# Fitting a minibinder to a patch of charge and grease

A surface that sets arginines beside exposed aromatic rings and leucines poses a mixed chemical problem: a partner has to cover the greasy groups without stranding the charged ones away from water. Such a site lies on the target here, a ribosomal protein eL8/eL30/eS12/Gadd45 domain-containing protein from Clostridia.

The target sequence, possibly one domain of the protein: MNKKAYSMISLANKAGKLVSGEDAVRNSIRSGKVKLAIVAEDASDNTKKRFINSAAFYNTAIMTWGLKEELGSCIGKNERSVLGITDDNFSKSLEEKLELEGINKEKPGGDLLE

The starting design, a 91-residue minibinder: MSAFEELFRRIRRAADPERFRRKAAEFLREEFRDVPYSDEQRAFMRRVASMDEEELERAARGAGRLDPFERQFLAGYLRLRAALAREAERQ

Predicted complex (target, then binder):
């Protein structure tokens, strides 16, 4: 059912447009490199809250979708609670696919203090 | 400007602003634990985290006087507070 979204993530990883793992994603969100973060549905509540709050603070789009085991395996790794897509085009394409499946994006607050 | 007003509207709507101030402080403590900031930067972060809604609104309106670090931090703090309020609405 969700094979296309996992395939899009696999392609982003092969293209060098993805970071994975909590520390790497956290650091990449802080530096503005992440265009879309994905946090697993089965990640702990603490992990989900931490990354949703981090994404909000750093004005980064985030979606809660996928399972830790599947997110890891589609990029050839062990389970992953969080991924970061670092490319605008991959991010928009994945976002669109997930929204068609009814997954909502957590919205950042926009540019407040220009 | 409307994005700024929308965030403040959400923050003001929160039933327990002290709770969200505490949750924001918890996030900031962890997020900035291992980053080397100057004493002046730390003082600014602490000041913003202690502001009530009226003080935050005044600070945001005066953001043109803030340096780039201070402006980025204040904007991020406002987004964080709005996200915490939004999360509570779903409960």
């Amino acid at each position: 059912m969700n094979k296309k979204a996992y395939s899009m993530i696999s392609l982003a990883n092969k293209a060098g447009k993805l970071v994975s793992g909590e520390d790497a994603v956290r650091n990449s969100i802080r530096s503005g490199k992440v265009k879309l973060a994905i946090v697993a549905e089965d990640a702990s509540d603490n992990t989900k809250k931490r990354f949703i709050n981090s994404a909000a603070f750093y004005n980064t789009a985030i979606m809660t979708w996928g399972l830790k085991e599947e997110l890891g395996s589609c990029i050839g790794k062990n389970e992953r609670s969080v991924l970061g897509i670092t490319d605008d085009n991959f991010s928009k394409s994945l976002e669109e696919k997930l929204e068609l499946e009814g997954i909502n994006k957590e919205k950042p607050g926009g540019d407040l203090l220009e | 400007m409307s994005a700024f007003e929308e965030l403040f509207r959400r923050i003001r709507r929160a039933a327990d602003p002290e709770r969200f101030r505490r949750k924001a402080a918890e996030f900031l403590r962890e997020e900035f634990r291992d980053v080397p900031y100057s004493d002046e930067q730390r003082a600014f972060m602490r000041r913003v985290a202690s502001m009530d809604e009226e003080e935050l609104e005044r600070a945001a309106r005066g953001a043109g006087r803030l340096d780039p670090f201070e402006r980025q931090f204040l904007a991020g703090y406002l987004r964080l507070r709005a996200a915490l309020a939004r999360e509570a609405e779903r409960q």

Nothing here is measured in a lab; every structure and outcome is a computed prediction.

At the start, binder helix 1 rests against a target loop around Leu112. Helix 2 brings the binder's Glu31 to the target's Arg26, Arg30 and Tyr58, and joins helix 5 in surrounding the target's Phe57. A script picks the mutations, and each trial is compared with the parent sequence, the best design so far.

## Helix 2 and the target's arginines

Trial 1 combines L7N, E31M and A60G, and ranks far lower. In the parent sequence, Leu7 lies against the target's Gly109 and Leu112, Glu31 forms salt bridges with the target's Arg26 and Arg30, and Ala60 has no steady contact. The variant cannot be placed reliably, so the lost grease and lost charge are only suspects.

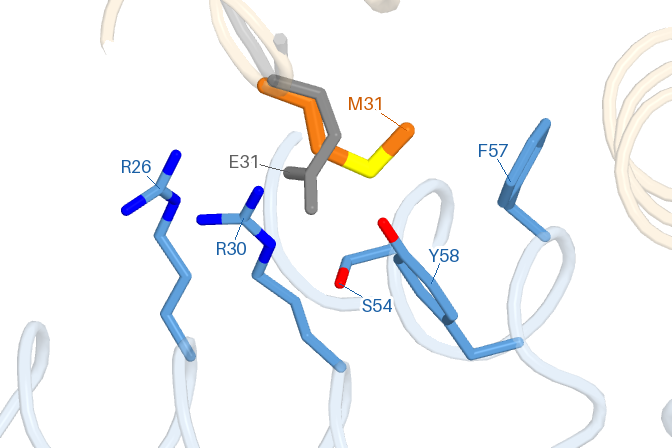
E31M laid onto the earlier pose, with the old side chain gray, the new one orange, and target residues including Arg26, Arg30 and Tyr58 blue. The close-ups each come from a single predicted structure, whose polar contacts are dashed; the text goes by what most predictions agree on, which may be fewer bonds.

In trial 2, E30Q, F32Y, R71P and R79E are together predicted to be very harmful. Binder Glu30 and Arg71 only graze the target, but Phe32 touches the target's Phe57, and Arg79 hydrogen-bonds to the target backbone at Ala56 and Phe57. No dependable complex emerges. Glutamate cannot donate those bonds, and proline may also disturb helix 5.

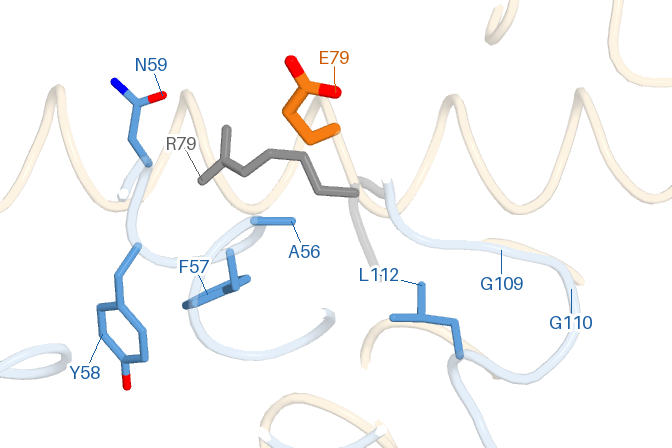
R79E beside the target's Ala56, Phe57 and Asn59.

With L7A, E31D, L80V and E87D, trial 3 ranks far lower. Every side chain gets shorter, including binder Leu80, which had rested on the target's Asn53 and Phe57. They may no longer reach their partners, though the modelled placement is too uncertain to tell.

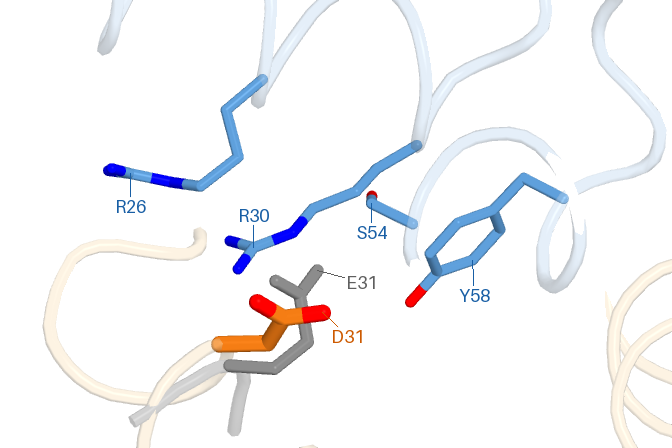
E31D with the target's Arg26, Arg30, Ser54 and Tyr58.

Trial 4 makes E31F alone, which is predicted to be very harmful. The ring leans on the target's Arg26 and Ser54, but the salt bridges and the hydrogen bond to the target's Tyr58 vanish. Binder Phe27 also leaves the target's Phe57. Packing appears to be a poor substitute for a carboxylate between these arginines.

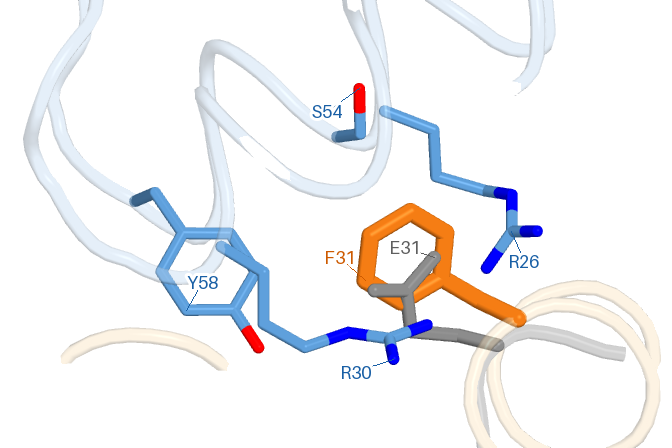
E31F among the target's Arg26, Arg30, Ser54 and Tyr58.

Trial 5, F20S, ranks higher. Neither side chain makes steady contact with the target. Elsewhere, binder Lys23 approaches the target's like-charged Lys49, and binder Arg90 loses its salt bridge to the target's Glu106, so the contacts do not explain the gain. F20S joins the parent sequence.

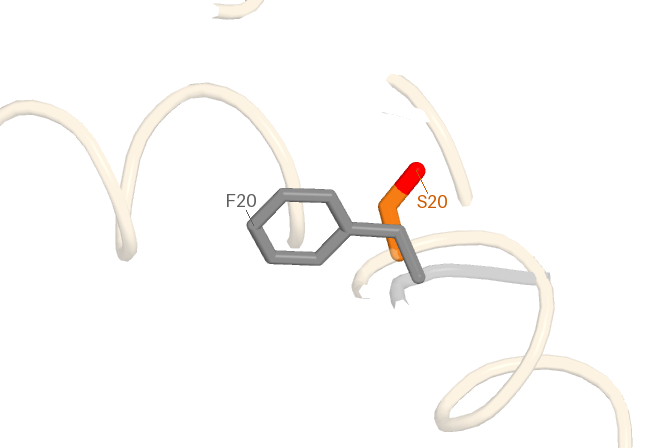
F20S, with no target residue near enough to draw.

## Around the target's Phe57

E6W, R10V, G76F and R86M make up trial 6, which ranks far lower. Binder Glu6 had lain against the target's Leu112, while Arg10 and Arg86 were marginal. Binder Gly76 sits just beside the target's Phe57, where a new ring might not fit, but there is no trustworthy pose to check.

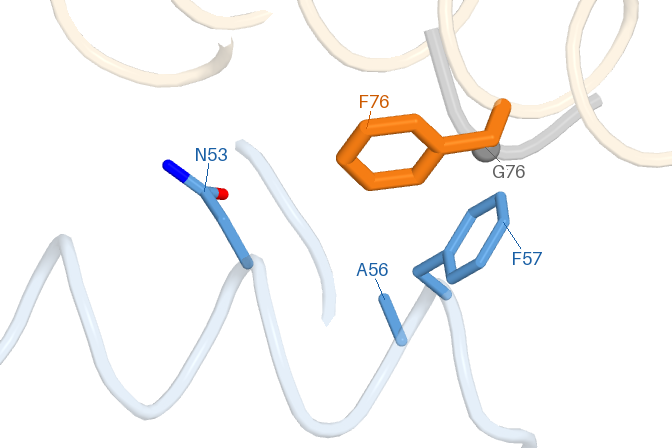
G76F near the target's Asn53, Ala56 and Phe57.

Trial 7 brings R10E, L28Q and F73I, a set predicted to be very harmful. Binder Leu28 and Phe73 both press on the target's Phe57, whereas their replacements merely brush it. Position 10 loses its faint contact, and binder Ala3 and Glu6 come off the target's Leu112. Loosening either hydrophobic patch could account for the drop.

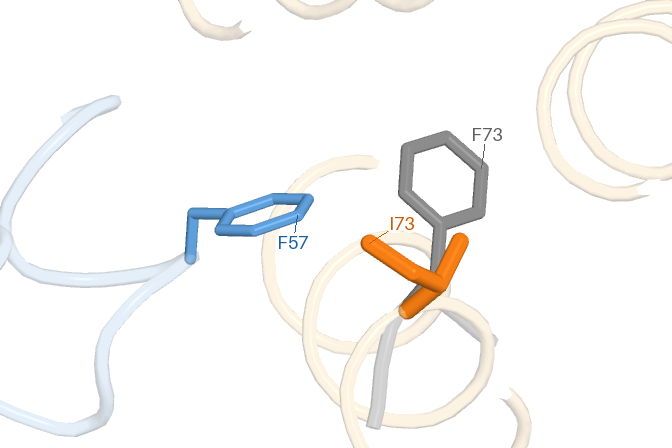
F73I next to the target's Phe57.

The mutations of trial 8, L28F, E30R and A83G, rank far lower. Binder Phe28 keeps contact with the target's Phe57, but the new arginine sits near the target's Arg50, where repulsion is likely. Binder Gly83 also lacks the methyl group that rested on the target's Pro108.

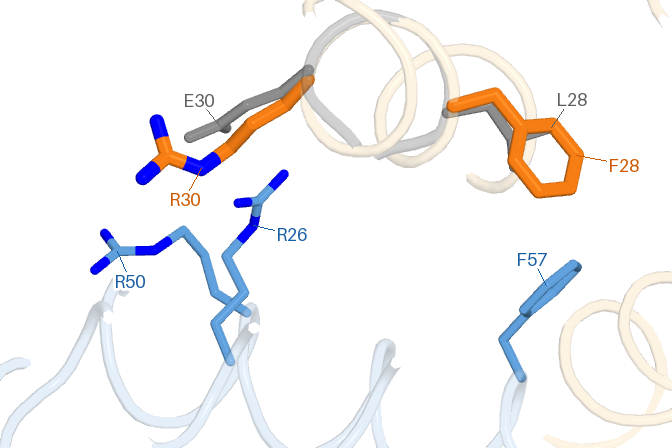
E30R and L28F with the target's Arg26, Arg50 and Phe57.

Trial 9 tests E30D, E31L and L84T, and also ranks far lower. Binder Asp30 gains a salt bridge to the target's Arg50, and Thr84 stays peripheral. Binder Leu31 meets the target's Phe57 and Tyr58 but cannot pair with its arginines. The pose shifts and helix 1 sheds contacts. As with E31F, the missing charge is a plausible cause.

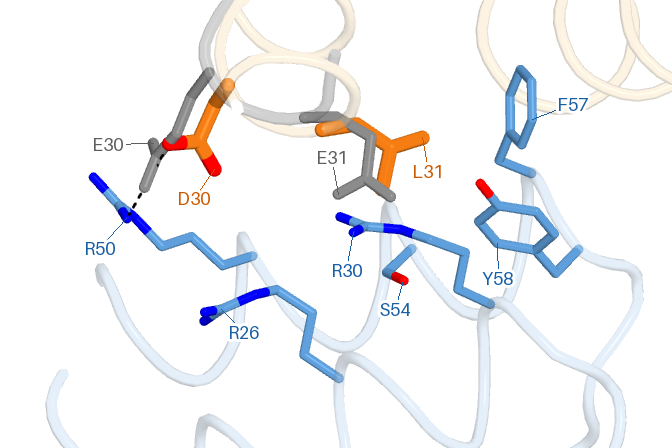
E31L and E30D amid the target's Arg26, Arg30, Arg50 and Tyr58.

## The rim of the interface

In trial 10, F4Y, F8Y, A15G and V35G are predicted to be helpful. Binder position 4 gives up its contact with the target's Leu113, position 35 stops skimming the target's Arg30, and positions 8 and 15 remain out of contact. Binder Tyr37 gains a hydrogen bond to that arginine, perhaps because glycine frees the loop, though no single mutation can be credited. All four are carried forward.

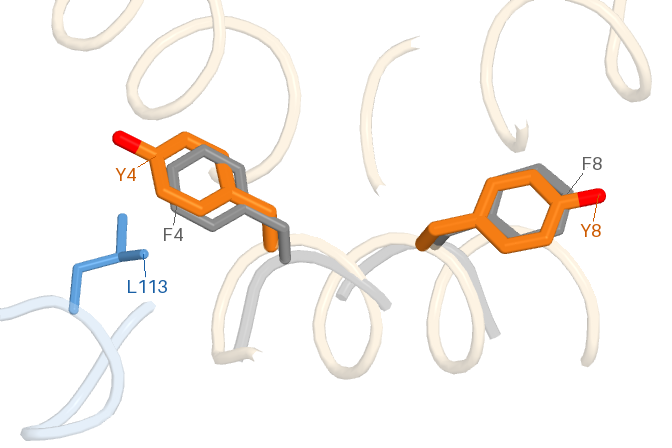
F4Y and F8Y with the target's Leu113.

Trial 11, with R65E, A82L and E87Q, ranks higher. None of the old side chains had a steady partner on the target. Now binder Leu82 nestles against the target's Pro108 and binder Gln87 hydrogen-bonds to the target's Asn53, while Glu65 stays clear. Matching grease to a proline ring and amide to amide may explain the gain. All three enter the parent sequence.

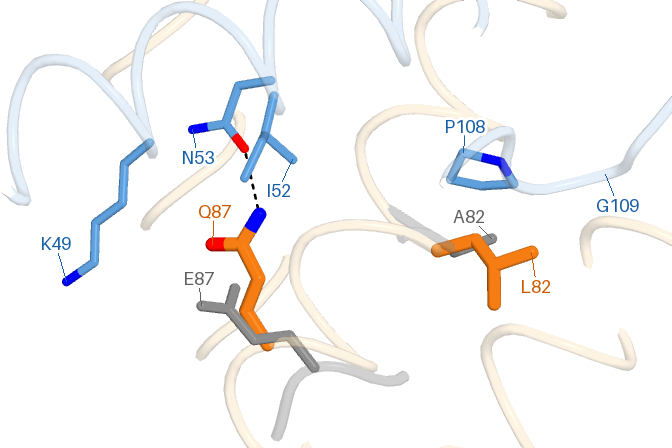
E87Q and A82L near the target's Lys49, Asn53 and Pro108.

## Helix 5 and its neighbours

Trial 12 introduces F27Q, F73V, R79L and R90Y, and ranks lower. Binder positions 27 and 73 retreat from the target's Phe57. Binder Leu79 touches the target's Asn59 and Leu113 but cannot make arginine's hydrogen bond to the backbone. Binder Tyr90 forfeits the salt bridge to the target's Glu106, which the parent sequence has regained. Any of these losses may contribute.

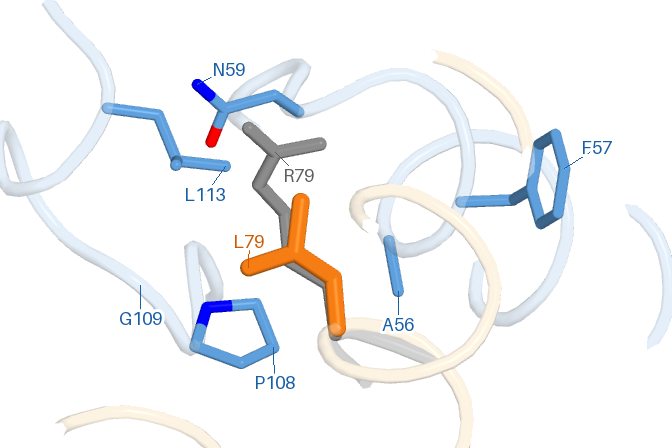
R79L beside the target's Phe57, Asn59 and Leu113.

F27I, G76F and L84R, in trial 13, are predicted to be very harmful. Binder Phe27 had spanned the target's Asn53, Ser54 and Phe57, with Gly76 and Leu84 at the margins of that patch. The variant finds no convincing placement. Crowding at position 76 is again possible, but G76F is not tested alone.

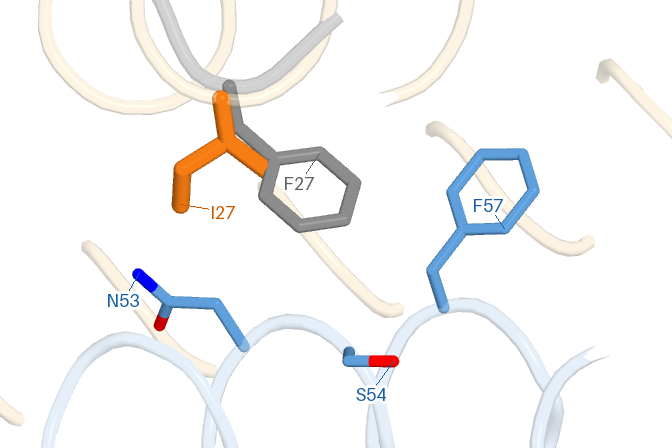
F27I laid onto the earlier pose, with the target's Asn53, Ser54 and Phe57.

Trial 14 makes Y37D, which is predicted to be harmless, ranking about level. By now binder Tyr37 only grazes the target's Arg30, and aspartate makes no steady contact, suggesting that the earlier hydrogen bond is dispensable. The parent sequence keeps tyrosine.

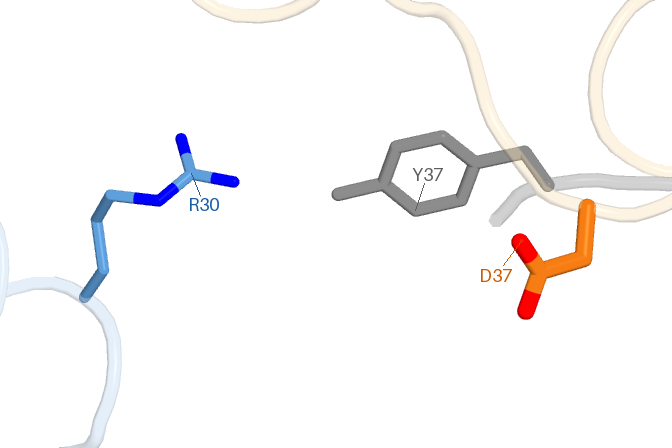
Y37D and the target's Arg30.

With L7I, trial 15 ranks about the same. Isoleucine covers the target's Leu112 and Leu113 as leucine does, and also reaches its Gly109. Either aliphatic shape seems to serve, and the binder retains Leu7.

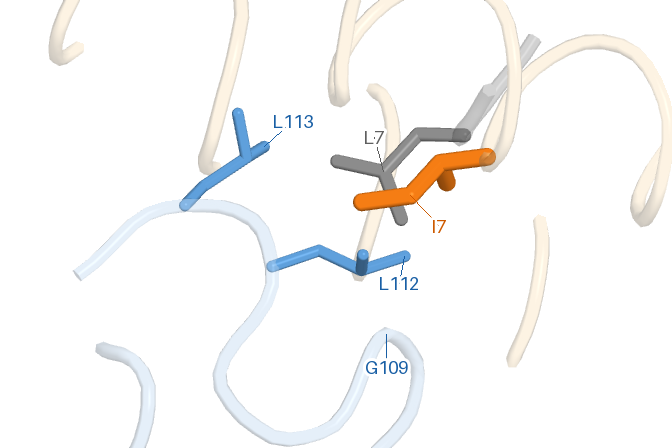
L7I against the target's Gly109, Leu112 and Leu113.

Trial 16 combines F73Y, G76E, R79Q and L84M, and ranks far lower. The first three positions border the target's Phe57, while binder Leu84 lightly touches the target's Asn53. Adding a hydroxyl and a negative charge beside the ring while removing Arg79 could be costly, but no reliable pose confirms it.

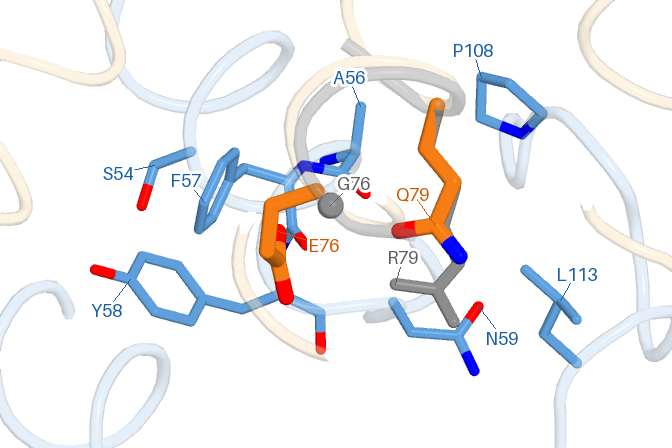
R79Q and G76E laid onto the earlier pose, near the target's Ala56, Phe57 and Asn59.

## The whole interface

The best design comes from trial 11 and ranks far higher than the start. It carries F4Y, F8Y, A15G, F20S, V35G, R65E, A82L and E87Q.

Its sequence: MSAYEELYRRIRRAGDPERSRRKAAEFLREEFRDGPYSDEQRAFMRRVASMDEEELERAARGAGELDPFERQFLAGYLRLRLALARQAERQ

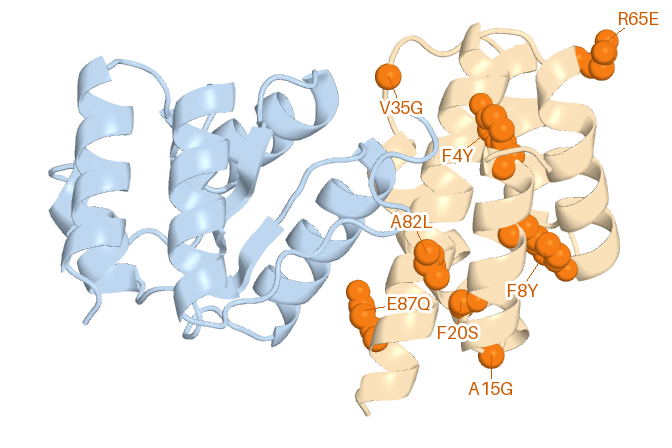
The final complex, with the target pale blue, the binder pale orange and side chains that differ from the start as orange spheres.

The predictions favor a glutamate at binder position 31, facing the target's Arg26, Arg30 and Tyr58. Mostly on the evidence of combined mutations, they also favor a hydrophobic cradle of binder Phe27, Leu28, Phe32, Phe73 and Leu80 around the target's Phe57, with a tiny Gly76 beside it and Arg79 donating a hydrogen bond to the target backbone.

At the edges, the favored designs offer leucine or isoleucine at binder position 7 for the target's Leu112 and Leu113, nonpolar side chains at 82 and 83 for its Pro108, and an amide at 87 for its Asn53. The predictions argue against replacing binder Glu31 with a hydrophobic residue and, less directly, against placing positive charge near the target's Arg50 or making the cradle smaller, more polar or more crowded.